Engineer: The starting design is a nanobody against glycine cleavage system protein H from Victivallis vadensis, with both chains numbered sequentially rather than by an antibody scheme.

Target: MKLYCKEHLWLERRGNDWLLGLTDYAIAMLGEIIWLEFSNSLDCEQGTAIVTLESSKIAWEIVSPVTAEVIEWNPRLQDDPGLLNRSPEQQGWFCRLRNVQPDPSVWMPCEAYLNYTEGL

Starting nanobody: QVQLQESGGGLVQAGGSLRLSCAASGRTDSIVFLGWFRQAPGTEREFVAAIFWTLGSKYYADSVKGRFTISIDKAKNTVYLQMNSLKPEDTAVYYCAAKNSDDLFSVPAYWGQGTQVTVSS

Co-folded model of the target and the binder:
């Protein structure tokens, strides 16, 4: 099950855990990612900063869309920010989370997200 | 429709600070993000900063990163731009803008009237 929010993050269930990352749509908007930094916290609270990205023109401060326990930050992405451009929705995940309860007022299925971005 | 009302512009010395405010009214549930653009004489309007309405993720142009901070008060439907370490290059008319789209380079659907910021050397 993969869910999307209006801030262009995706959330994908993996057993009892969830992966969190940035959509293809967001990456197309940002262009080439030249730098990123994780907060590297063991927990995240909704609305607190978790990732900072820089492209050639824009700095983006991403806040957490959920409150959860952080099990792992993606070490491949930490070593290779360009992975986010090459594979944003597969290998370019930010972190693996536990104890996520997606709020249905925030999270939508793929078809709804495609309709949302098409109307943008 | 959405109406945007700006305030906080003025004259300030280089190195100083200003805080701009933009109050949104009307049908604010259709807004994807609120942000600021600026235009100096003889130049094209340029993006400054934006904040997503829903969760508060923020964007900044590289020219203002680390000096400007955008924030939102949802209870007041108001976005703020805290501008620190101001430089003469920051002199411009600052426009509040709102979009039902998050394409930073597309034309915003709603604009304020603009507020002048002048930074003297």
């Amino acid at each position: 099950m993969k869910l999307y929010c209006k801030e262009h993050l995706w959330l994908e269930r993996r057993g009892n855990d969830w992966l969190l990352g940035l959509t293809d749509y967001a990456i197309a908007m940002l262009g080439e990612i030249i730098w990123l930094e994780f907060s590297n916290s063991l927990d995240c609270e909704q609305g607190t900063a978790i990732v900072t990205l820089e492209s050639s023109k824009i700095a983006w401060e991403i806040v957490s869309p959920v409150t959860a326990e952080v099990i792992e930050w993606n070490p491949r992405l930490q070593d290779d920010p360009g992975l986010l451009n090459r594979s944003p929705e597969q290998q370019g995940w930010f972190c693996r989370l536990r104890n996520v309860q997606p709020d249905p007022s925030v999270w939508m299925p793929c078809e709804a997200y495609l309709n949302y971005t098409e109307g943008l | 429709q959405v109406q945007l009302q700006e305030s906080g512009g003025g004259l300030v010395q280089a190195g100083g600070s200003l805080r701009l405010s933009c109050a949104a009214s009307g049908r604010t549930d259709s807004i994807v993000f609120l942000g600021w653009f600026r235009q100096a004489p003889g130049t094209e309007r340029e993006f400054v900063a934006a904040i997503f309405w829903t969760l508060g993720s923020k964007y900044y142009a590289d020219s203002v990163k680390g000096r400007f901070t955008i924030s939102i008060d949802k209870a007041k439907n108001t976005v703020y731009l805290q501008m620190n370490s101001l430089k003469p290059e920051d002199t411009a008319v600052y426009y509040c803008a709102a979009k039902n789209s998050d394409d930073l380079f597309s034309v915003p659907a709603y604009w304020g009237q603009g507020t002048q910021v002048t930074v003297s050397s």

How does it sit?

Analyst: All structures and binding changes here are computed predictions, not measurements. CDR2 supplies most of the interface. Binder residues T54 to S57 hydrogen-bond to the target's loop residue E7. Binder K58 and Y60 pair backbone to backbone with E61 and A59 on a target strand, while Y59 lies against target M29, I58 and W60. Framework K65 forms a salt bridge with target E54, and CDR3 reaches target H8, Y25 and L120.

Engineer: Take K58Y+D102Y. Besides its backbone bond, K58 has a salt bridge to target E61, and D102 hydrogen-bonds to target H8 and Y25. What happens?

Analyst: The variant is expected to be a weaker binder. The model cannot place it reliably. Swapping charged partners for bulky rings may cost polar contacts, but neither mutation can be blamed separately.

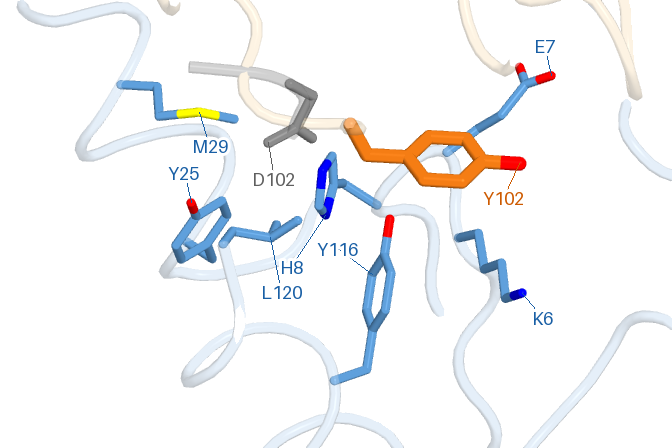
D102Y near target H8, Y25 and M29, with the old side chain gray, the new one orange and target residues blue. Only one of the repeated predictions is pictured each time, with dashes for its possible hydrogen bonds; the text follows the consensus of the predictions, so the two can differ.

Engineer: What about K99L? This CDR3 lysine has no lasting contact with the target.

Analyst: Predicted binding is much stronger, and this becomes the working design. The leucine makes no lasting contact either, while the K58 salt bridge and Y59's contact with target M29 disappear. Contacts don't explain the gain; perhaps a hydrophobic residue here helps organize CDR3.

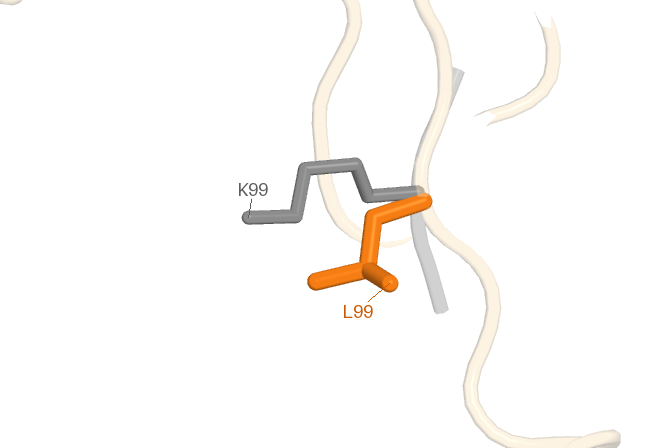
K99L, with no target residue near enough to draw.

Engineer: And S57R? The serine hydrogen-bonds to target E7 and to the backbone of target V63.

Analyst: By the model, it is far less likely to bind, and no dependable pose emerges. Arginine might seem a natural partner for glutamate, but there is probably too little room where CDR2 meets the target strand.

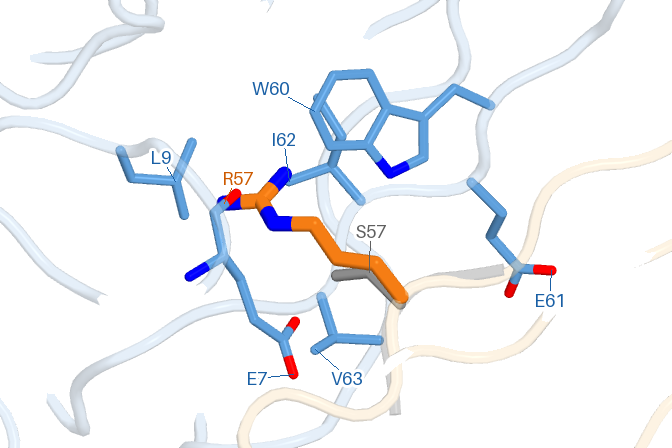
S57R laid onto the earlier design's pose, near target E7, E61 and V63.

Engineer: How does S101E fare? In the working design, this CDR3 serine no longer touches the target consistently.

Analyst: Predicted binding is much weaker. The glutamate hydrogen-bonds to target H8 and Y116 and rests against L120, so added contacts are no guarantee of improvement. Partly burying a charge may cost more than those bonds return.

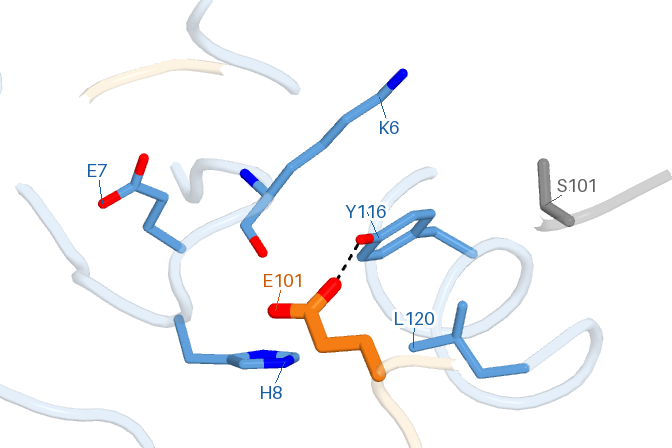
S101E near target H8, Y116 and L120, with the old binder laid onto the new pose.

Engineer: Consider T54S+S57G. T54 touches target K6 and hydrogen-bonds to E7, and S57 has its bonds to E7 and V63.

Analyst: This is expected to be a stronger binder, so both mutations carry forward. S54 keeps the hydrogen bond to E7, G57 keeps only the backbone bond to it, and K58 regains its salt bridge. Smaller residues may let the loop settle around E7, though their separate effects are unknown.

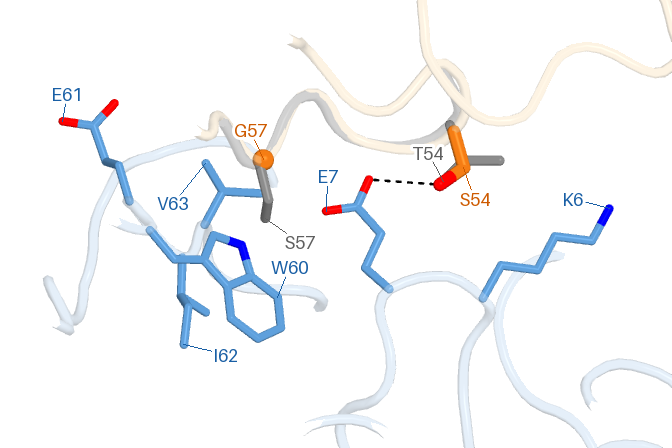
T54S+S57G near target K6, E7 and V63.

Engineer: What does L55F do? The leucine lies against target E7, Q46 and P65, and its backbone bonds to E7.

Analyst: The variant is much less likely to bind, by the model. Phenylalanine keeps those contacts and adds target V106, so no lost contact accounts for it. The rigid ring may fit this spot less well than leucine's branched chain.

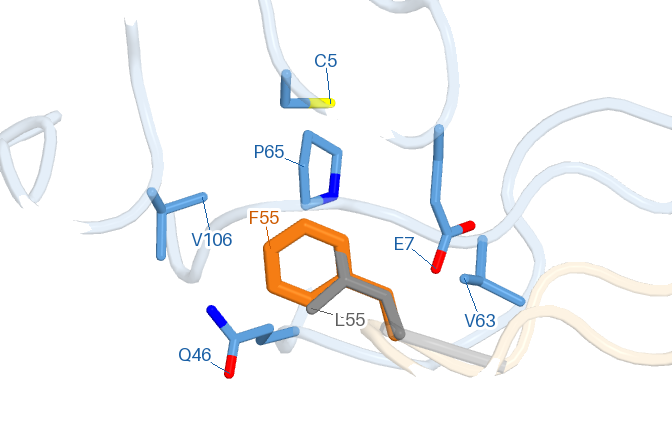
L55F near target E7, Q46, P65 and V106.

Engineer: And F52P+G56Q? F52 sits against target E7, H8 and W60, while G56 bonds to E7 through its backbone.

Analyst: Predicted binding is far weaker, with no trustworthy placement. Proline restricts the backbone, and glycine allows turns that glutamine adopts less easily. Either mutation could distort the loop holding E7.

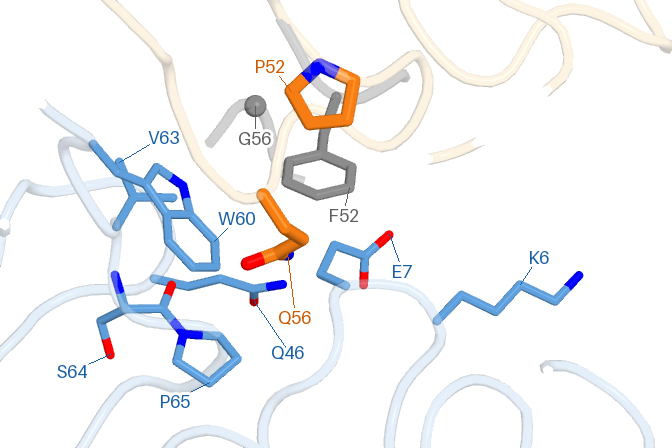
F52P+G56Q near target E7, W60 and P65.

Engineer: What about F52Y+W53L? F52 has those same contacts, and W53 makes no persistent one.

Analyst: By the model, this variant is more likely to bind, and it becomes the working design. Y52 touches target E7 and W60 but not H8, and L53 still has no regular partner. The contacts offer no clear reason, and either mutation could be responsible.

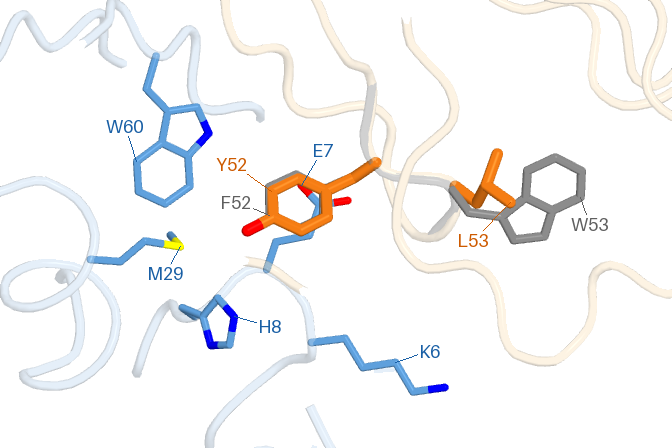
F52Y+W53L near target E7, H8 and W60.

Engineer: Take Y52A+D102T. Y52 rests on target E7 and W60, and D102 now hydrogen-bonds to target H8 and touches M29 and L120.

Analyst: Predicted binding is stronger, and both mutations stay. A52 touches only E7, so a ring there appears dispensable. T102 hydrogen-bonds to target Y25 and nestles against Y116 and L120. Elsewhere, binder Y59 gains a hydrogen bond to W60, binder F105 reaches M29, and S54 meets K6. A small, neutral hydroxyl residue plausibly suits that largely hydrophobic patch, although the credit cannot be divided.

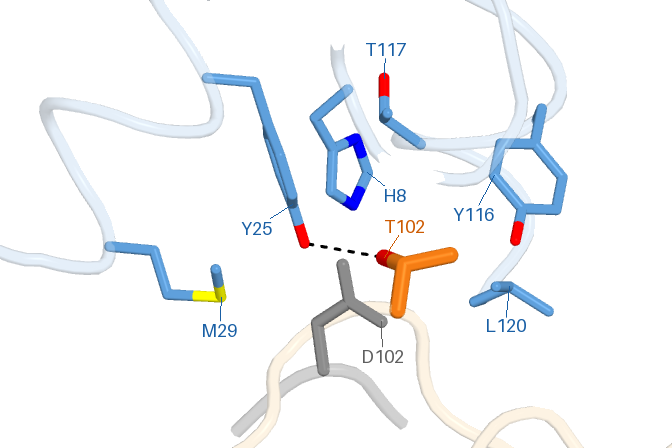
D102T near target Y25, Y116 and L120.

Engineer: How about S54Y+K58R? S54 touches target K6 and hydrogen-bonds to E7, and K58 lies along E61 with its backbone bond and salt bridge.

Analyst: It is expected to be a much weaker binder. Y54 reaches target V106 and the backbone of target S105 but gives up the hydrogen bond to E7. R58 keeps both bonds to E61 with less packing. Binder L55, K65 and T102 each lose packing too, suggesting that the larger side chains shift the interface.

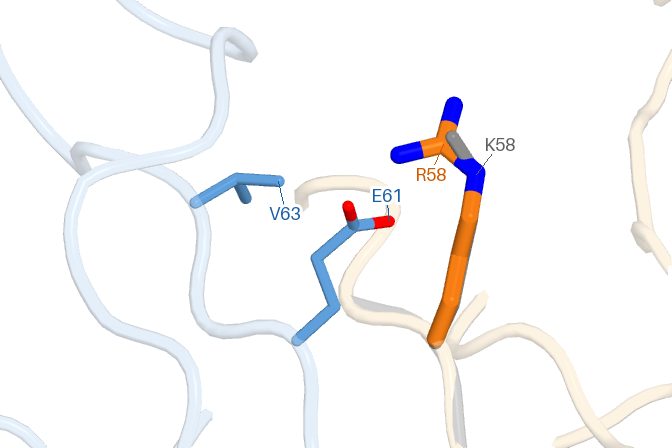
K58R near target E61 and V63.

Engineer: And Y59F+F105Y? Y59 contacts target I58 and W60 and hydrogen-bonds to W60. Binder F105 lies against target M29, K57 and I58.

Analyst: The model makes this one far less likely to bind. F59 keeps the packing without the hydrogen bond, and Y105 retains only K57. T102 loses its bond to Y25, and S54 and L55 lose contacts as well. The hydroxyl may be useful at 59, unwelcome beside the hydrophobic residues at 105, or both.

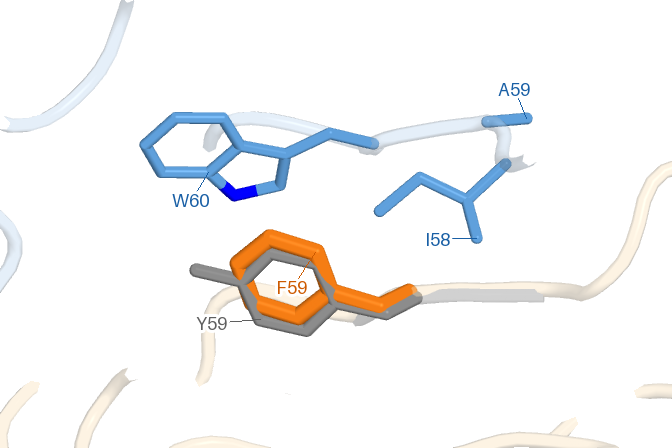
Y59F near target I58, A59 and W60.

Engineer: What happens with Y59K alone, replacing that same tyrosine against I58 and W60?

Analyst: Predicted binding is much weaker, and the pose becomes uncertain. A flexible, charged chain probably cannot replace a ring covering hydrophobic surface.

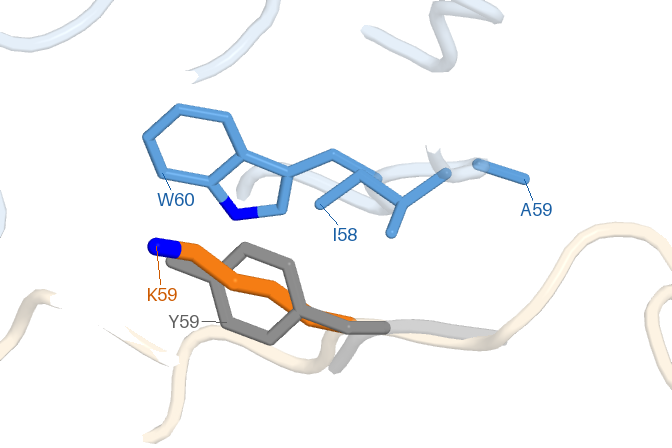
Y59K near target I58, A59 and W60.

Engineer: Consider S54T+G57K. S54 meets target K6 and E7, and G57's backbone bonds to E7.

Analyst: This variant is expected to be a far weaker binder, and the model finds no reliable arrangement for it. Threonine at 54 was compatible with the starting pose, so lysine is the likelier cause. That would echo S57R, though the pair doesn't isolate it.

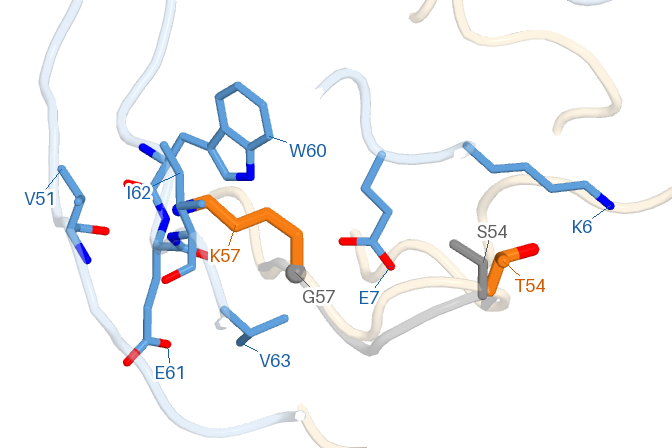
S54T+G57K laid onto the earlier design's pose, near target E7, E61 and V63.

Engineer: And L55A? The leucine still sits against target E7, Q46 and P65.

Analyst: It is much less likely to bind, by the model, with no well-defined pose. Alanine presumably leaves that space underfilled. Together with L55F, this suggests that both size and shape matter here.

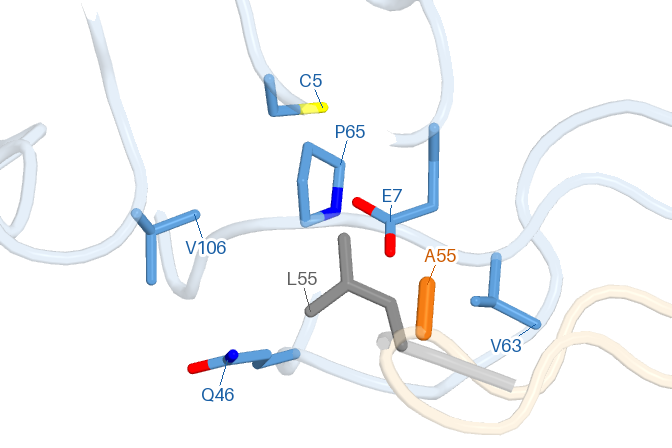
L55A near target E7, Q46 and P65.

Engineer: What about T102W+D103M? T102 hydrogen-bonds to target Y25 and touches Y116 and L120, while D103 only grazes Y25 and M29.

Analyst: Predicted binding is far weaker. W102 lies against target H8, M29 and W60 instead, and M103 finds no lasting partner. S54 also loses K6, and L55 loses Q46. As with D102Y, a large ring may not fit at 102, but both variants carry a second mutation.

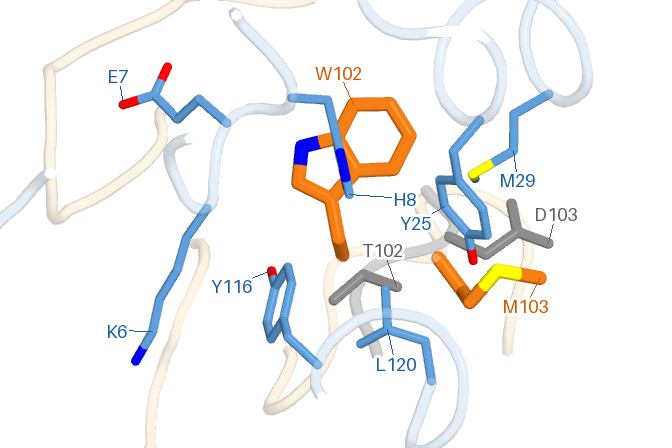
T102W+D103M near target H8, Y25 and M29.

Engineer: Which design comes out best?

Analyst: The one carrying F52A+W53L+T54S+S57G+K99L+D102T. It is expected to be a much stronger binder than the start, and its interface is modelled with confidence.

Final nanobody: QVQLQESGGGLVQAGGSLRLSCAASGRTDSIVFLGWFRQAPGTEREFVAAIALSLGGKYYADSVKGRFTISIDKAKNTVYLQMNSLKPEDTAVYYCAALNSTDLFSVPAYWGQGTQVTVSS

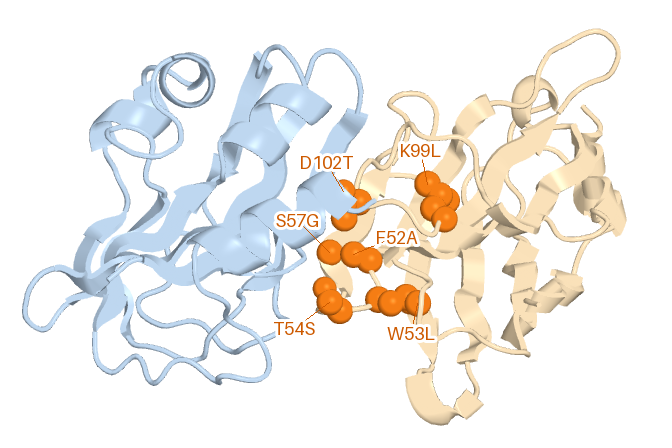
The final complex, with the target pale blue, the binder pale orange and side chains that differ from the start as orange spheres.

Engineer: So what does this target want from a binder?

Analyst: The predictions favor a compact CDR2 wrapped around target E7, with a small hydroxyl residue at 54, leucine at 55 and glycines at 56 and 57. Alanine suffices at 52. Binder K58 and Y60 pair with the target strand, Y59 covers target I58 and W60, and K65 offers a positive charge to target E54.

In CDR3, they favor threonine at 102 against target Y25, Y116 and L120, and phenylalanine at 105 against target M29 and I58. Leucine at 99 gives a large predicted gain without steady target contact.

They argue against long positive side chains at 57, lysine at 59, glutamate at 101, and either alanine or phenylalanine at 55. Large rings at 54 and 102 also look unfavorable, though that evidence comes only from paired mutations.